# A minibinder along the strand edge of a RES domain-containing protein

The binder covers an exposed β-strand edge on its target, a RES domain-containing protein, together with a hydrophobic helix face and the loops nearby. It is a 69-residue minibinder.

Target sequence: MYSTISTRSMPAFTRNSGDASPGTLYRALNPIHAREPMSGRGAELCGGRFNRKGTPALYTSLSIMTALREANQIGSLQPTTIVSYDVNIERIFDGRDDEALRAEGIDAATLADATWRDQMRETGEAKTQTFARRLTTAGYQGLLIKSFAPGATFDDLNLVLWKWSDAAPCRLTLIDDESRLSR

Starting binder: GVEEEELESKDGGRYVLIIIPDDDDDDDDDDDDQIYLLLVGPDGEVVLRMTVRSRAELRPVLAYIKRYL

Folding the sequences together gives this model.
């Protein structure tokens, strides 16, 4: 019997994969917020699964289809602008790696736990928010995870970003050559 | 050039799907194309707006729109 080695690879746009190539990320935004596509203000104000209140974050998807699935969880198509970004980010935590999660004191079930808002309300910080804070303190710019949206498969990946700018090491650049997102 | 297709939703609403290629008539530019997609609802409101980088990305988006309406 031989050991099975995981064949999941890191996205090409991070230095974790060796030769970094630019990649593409997507966000589904209300058209009003698409005027500020680089802003993490909404997550900062409300808190998200992987950011406490007061910490800006961008919740992005690795494909348009994943972003659309995330946006349409309530069963109706609301006005939506899908923004696209070119990305290179040096350091991402792979949230698909069960052993890496255990080393950080967490597991996949906790990442997926739907009660994180209740935890935040009751204790001030959800377990996933504590995990995210530890990662940012350790120097990770983002977290790669499977989408939790209904109907998602293992191929539906999200990238949560805690650091981003127009230059290395966390480059994120809007794709909008014709300035069409503002109309 | 610009592509238009009229779609009807399950509720009978009429939508217009508009696809605008970024490189009109110029085939010597090999950079990533930016294809602009608009879905306009019955009231004239833009319901979905995005830029895709290739026809390959566009295909599943079109299938999704037609399935979801």
């Amino acid at each position: 019997m031989y050991s099975t080695i995981s064949t999941r690879s890191m996205p090409a746009f991070t230095r974790n994969s060796g030769d970094a190539s630019p990649g593409t990320l997507y966000r589904a935004l209300n058209p009003i917020h698409a005027r500020e596509p680089m802003s993490g203000r909404g997550a900062e104000l409300c808190g998200g699964r992987f950011n406490r209140k007061g910490t800006p974050a961008l919740y992005t998807s690795l494909s348009i289809m994943t972003a659309l699935r995330e946006a349409n969880q309530i069963g109706s198509l609301q006005p939506t602008t899908i923004v696209s970004y070119d990305v290179n980010i040096e350091r991402i935590f792979d949230g698909r790696d069960d052993e890496a999660l255990r080393a950080e004191g967490i597991d996949a079930a906790t990442l997926a736990d739907a009660t994180w808002r209740d935890q935040m309300r009751e204790t001030g910080e959800a377990k996933t928010q504590t995990f995210a804070r530890r990662l940012t303190t350790a120097g990770y710019q983002g977290l790669l995870i499977k989408s939790f949206a209904p109907g998602a498969t293992f191929d539906d990946l999200n990238l949560v970003l805690w650091k981003w700018s127009d230059a290395a090491p966390c480059r994120l650049t809007l794709i909008d050559d014709e300035s069409r997102l503002s109309r | 050039g610009v592509e238009e297709e009229e779609l009807e939703s399950k509720d009978g609403g009429r939508y217009v799907l508009i696809i605008i290629p970024d490189d009109d008539d110029d085939d010597d530019d090999d950079d990533d194309d930016q294809i602009y997609l608009l879905l306009v609802g019955p009231d004239g409101e833009v319901v979905l707006r995005m830029t895709v980088r290739s026809r390959a990305e566009l295909r599943p988006v079109l299938a999704y729109i037609k399935r979801y309406l």

The binder's fourth strand pairs with the backbone of target T80 and I82, while its helix lies against target I64, M65 and L68. All structures here, and all gains, losses and ties, are computational estimates rather than measurements. Each mutant is built on and compared with the baseline, the best design so far. Residues are the binder's unless marked as the target's.

## The paired strand and the helix

The first mutant, R to S at position 49 with E to H at position 57, ranks worse. In the baseline, R49 lies against target T81 and hydrogen-bonds to the backbone of target R183, while E57 bonds to target Y26. The mutant cannot be placed reliably, so loss of these contacts is only a plausible explanation.

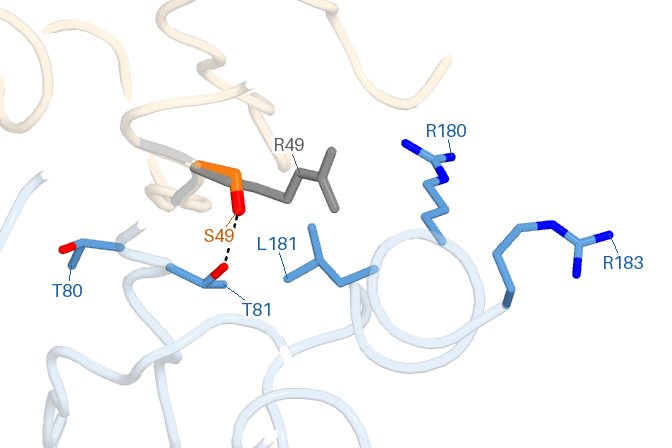
R to S at position 49, with the old side chain gray, the new one orange, and target T80, T81, R180, L181 and R183 blue. Here and below, any dashes link polar atoms that lie close in one sampled model; a bond that most other predictions lack is treated as absent in the text.

L to Q at position 48 with Y to L at position 64 is predicted to weaken binding greatly. L48 rests on target T80, and Y64 covers target M65 and L68 while hydrogen-bonding to target N72. No dependable pose emerges, though a leucine side chain could not make that bond.

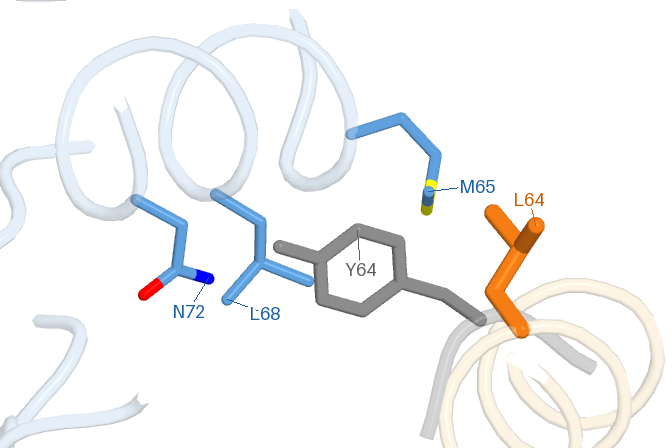
Y to L at position 64, overlaid on the baseline pose beside target M65, L68 and N72.

Swapping P to V at position 60 and Y to A at position 68 is expected to reduce affinity. P60 touches target M65, and Y68 spreads over target N72, G75, S76 and L77. Alanine probably cannot span that loop, but the mutant's placement is uncertain.

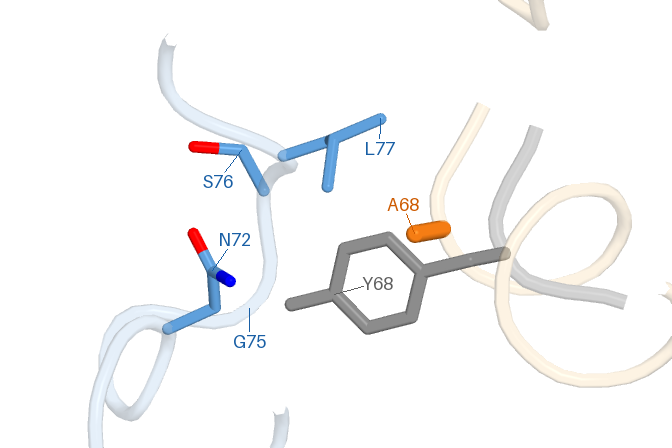
Y to A at position 68, with target N72, G75, S76 and L77.

## The sheet and its flanking loops

With Y to D at position 36 and R to Q at position 49, the design ranks far worse. Baseline Y36 and R49 both reach the target's C-terminal loop, at R180 and R183 respectively. Without a trustworthy model or separate swaps, neither change can take the blame.

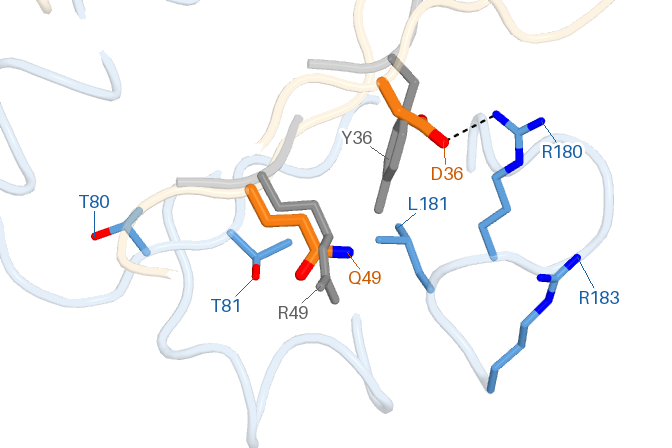
R to Q at position 49 and Y to D at position 36, near target T81, R180 and R183.

Q to K at position 34 plus L to N at position 48 is predicted to weaken binding. Q34 touches target I175 and hydrogen-bonds to target D177. Lysine might seem suited to that acid, and asparagine offers target T80 less nonpolar surface than leucine, but the complex is too uncertain to check either idea.

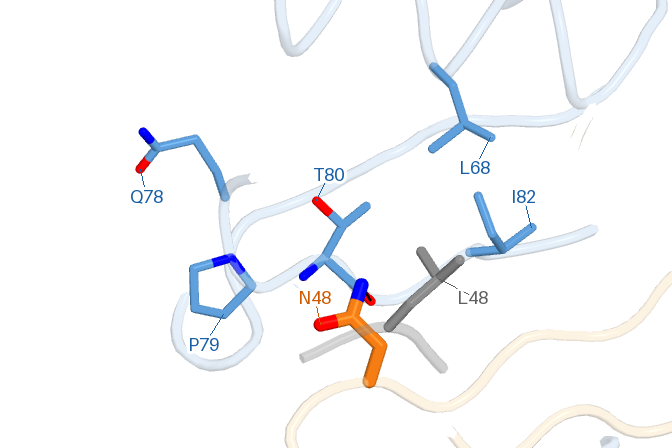
L to N at position 48, near target Q78, P79 and T80.

A mutant carrying D to S at position 22 and M to R at position 50 is expected to reduce affinity sharply. It removes an acid near target D177 and E178, but puts a charge where methionine meets target I64 and I82. Burying arginine could outweigh any relief of repulsion, although no reliable pose confirms this.

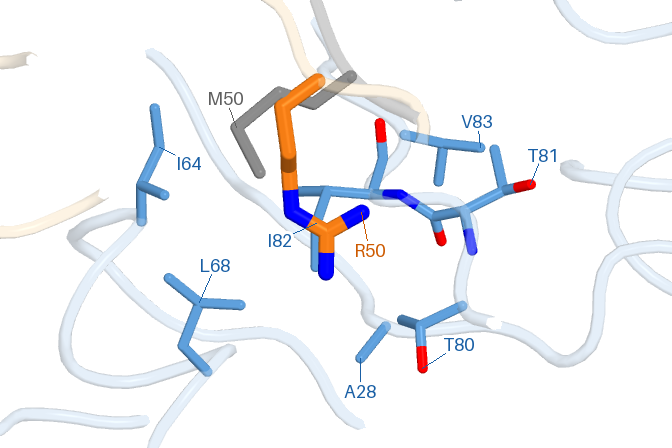
M to R at position 50, overlaid on the baseline pose near target I64, L68 and I82.

D to Y at position 22 with V to M at position 47 ranks about the same, so the starting design remains the baseline. Y22 leans on target E178, and M47 keeps its backbone pairing while reaching target L77, Q78 and P79. These added contacts bring no clear benefit.

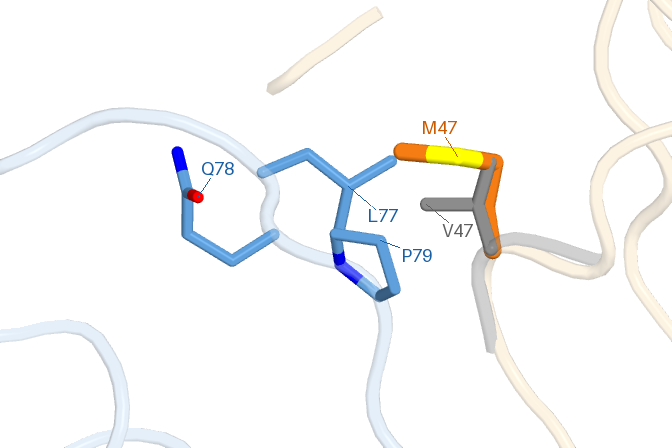
V to M at position 47, with target L77, Q78 and P79.

V to Q at position 47 with R to Q at position 49 is predicted to strengthen binding greatly, and both swaps enter the baseline. The strand pairing persists. Q47 adds packing and a hydrogen bond at target L77. Q49 gives up arginine's bond to target R183 but bonds to target T81 and the backbone of target L181. Glutamine's amide, both donor and acceptor, seems to suit these polar groups. Q49 also appeared in the poorly ranked D36 mutant, so its company matters.

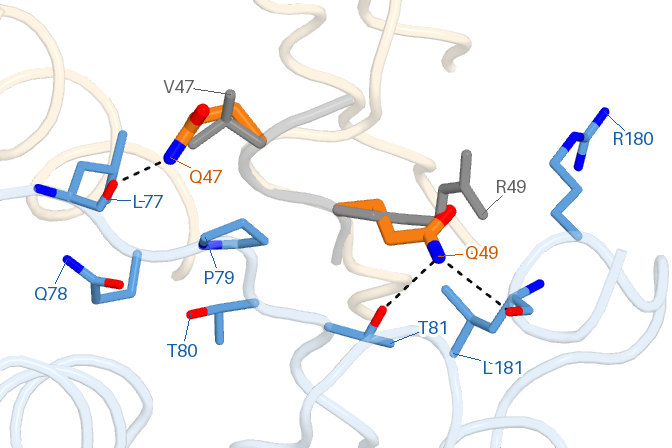
R to Q at position 49 and V to Q at position 47, near target L77, T80, T81 and L181.

Next, I to E at position 20 with T to V at position 51 is expected to enhance affinity substantially, and both are carried forward. Where I20 only touched target R180, E20 forms a salt bridge. V51 keeps the backbone hydrogen bond to target S84 and nestles against target I175, D176 and L181. Replacing threonine's hydroxyl with a methyl plausibly suits this largely nonpolar niche, though either swap may drive the gain.

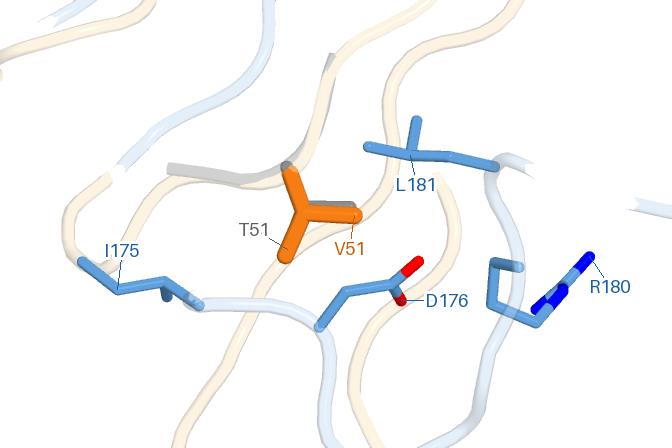
T to V at position 51, with target I175, D176, R180 and L181.

The mutant with Q to S at position 34 and L to N at position 48 ranks far worse. Serine still hydrogen-bonds to target D177, but loses glutamine's bond to that residue's backbone and its packing there and on target I175. N48 gains bonds to target Q78 and T80, while M50 leaves target I64. The new polar contacts apparently do not repay the losses.

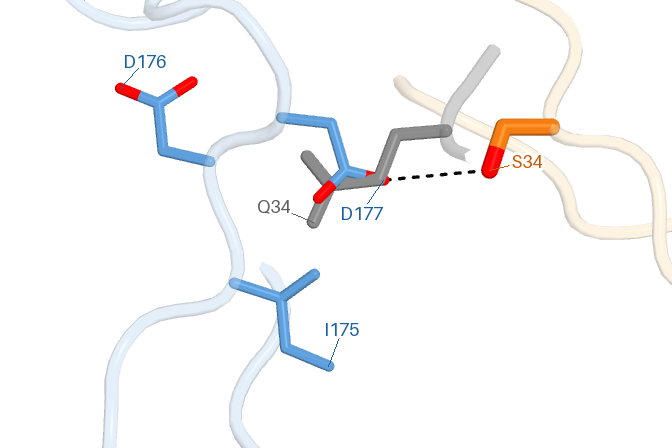
Q to S at position 34, with target I175, D176 and D177.

Changing Q to M at position 47 and R to Y at position 53 is predicted to weaken binding markedly. M47 touches target L77, Q78 and P79 but lacks glutamine's bond to the target L77 backbone. Y53 stays on target I175 yet forfeits the salt bridge to target D86. Both swaps remove a polar link, which may explain the drop.

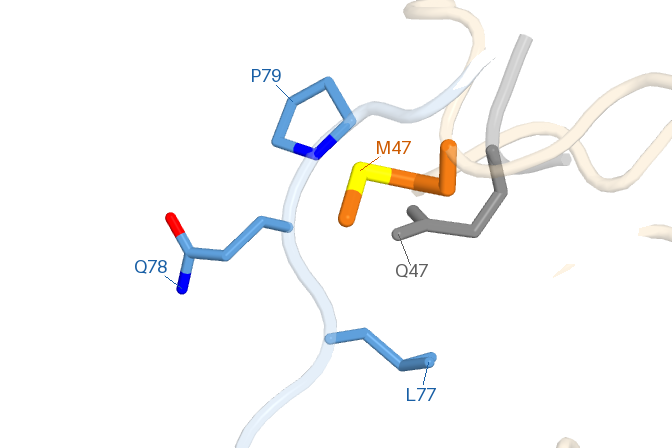
Q to M at position 47, with target L77, Q78 and P79.

## The helix face and the target's C-terminal loop

V to T at position 51 with P to E at position 60 is expected to reduce affinity greatly. Threonine only grazes the target, losing valine's fit against target I175, D176 and L181. E60 still meets target M65, though V61 loses target I64. This fits a preference for valine at 51, but the helix swap may contribute.

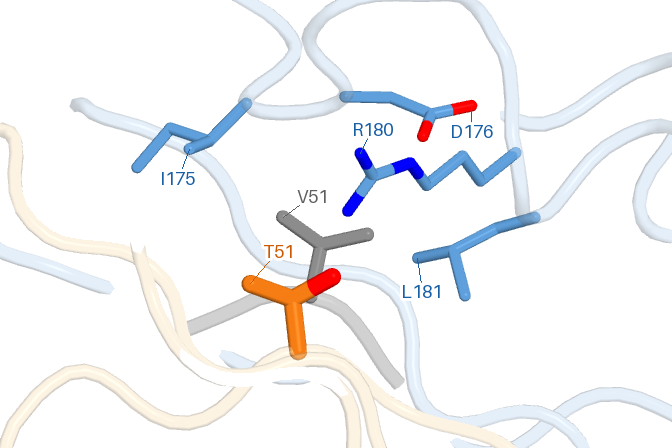
V to T at position 51, with target I175, D176, R180 and L181.

Together, Y to Q at position 36 and Q to H at position 49 rank worse. Q36 keeps contact with target R180 but not target L181. H49 preserves the strand pairing without glutamine's hydrogen bonds to target T81 and L181, suggesting that side chains matter here beyond the backbone register.

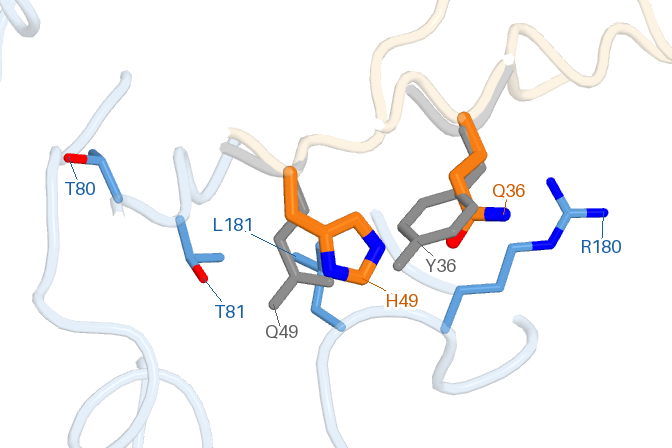
Q to H at position 49 and Y to Q at position 36, with target T80, T81, R180 and L181.

V to M at position 61 with Y to N at position 68 is predicted to weaken binding. Position 61 shifts from target I64 to target L68. N68 reaches only target G75, whereas tyrosine also covered target S76 and L77. New bonds from Y64 to that loop's backbone seem not to compensate.

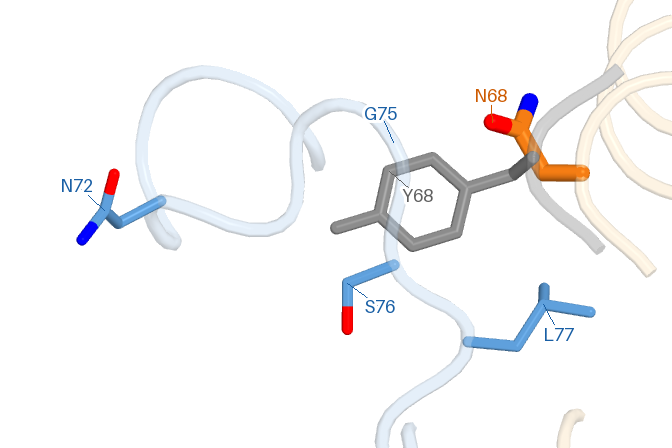
Y to N at position 68, with target N72, G75, S76 and L77.

With V to F at position 51 and V to A at position 61, the mutant ranks far worse. F51 gains backbone pairing and contacts with target T81, V83 and R180, but leaves target I175 and D176. A61 still touches target I64. Q34 and Q47 each lose a hydrogen bond, so the ring may be shifting the sheet, although the contacts do not settle this.

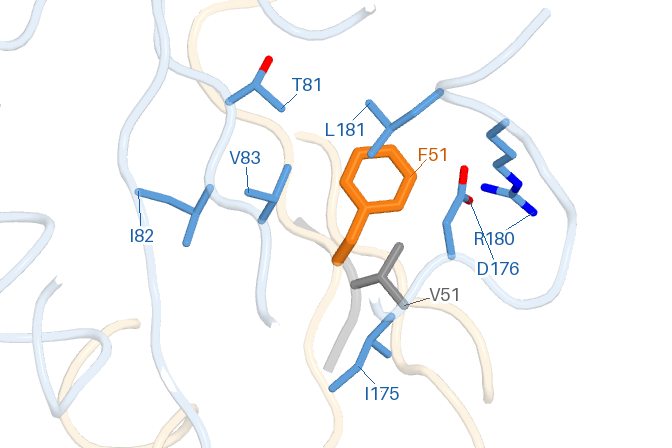
V to F at position 51, near target T81, V83, I175 and L181.

Y to E at position 36 plus L to T at position 48 is expected to reduce affinity steeply. E36 gains a salt bridge to target R183 but loses target L181, T48 scarcely reaches target T80, and Q34 loses its bonds to target D177. Charge pairing seems a poor substitute for these contacts.

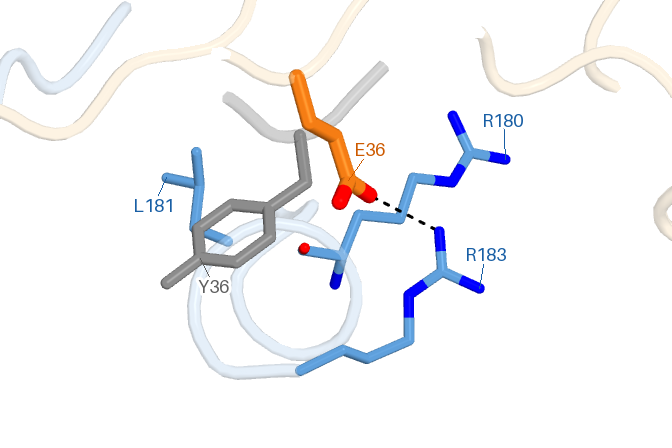
Y to E at position 36, with target R180, L181 and R183.

## The whole interface

The best design carries E20, Q47, Q49 and V51. It ranks far better than the start, and its interface is modelled with confidence.

Final binder: GVEEEELESKDGGRYVLIIEPDDDDDDDDDDDDQIYLLLVGPDGEVQLQMVVRSRAELRPVLAYIKRYL

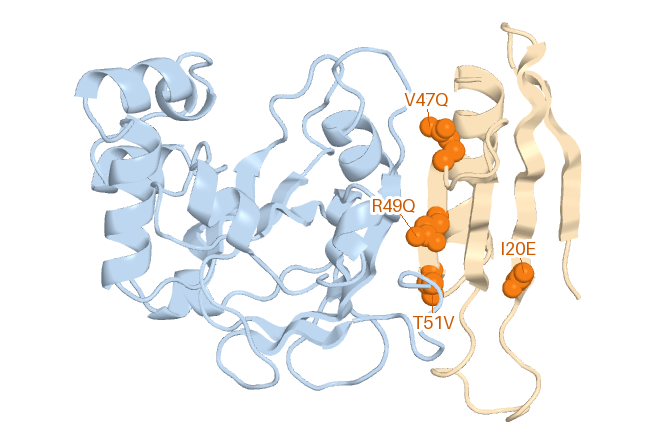
The final complex, with the target pale blue, the binder pale orange and side chains changed from the start as orange spheres.

The predictions favor a binder strand paired with target T80 and I82, with glutamines at 47 and 49 hydrogen-bonding to the target's strand and flanking loops. They favor nonpolar side chains at 48 and 50, and a compact valine at 51 against target I175 and L181. Around this core, they prefer an acid at 20 facing target R180, arginine at 53 facing target D86, glutamine at 34 reaching target D177, and tyrosines at 36, 64 and 68 covering the loops and helix face.

Because the swaps came in pairs, each preference is an inference. On that basis, avoid a charge at 50, a polar or bulky residue at 51, smaller replacements for the tyrosines, and new contacts bought at the cost of existing packing and hydrogen bonds.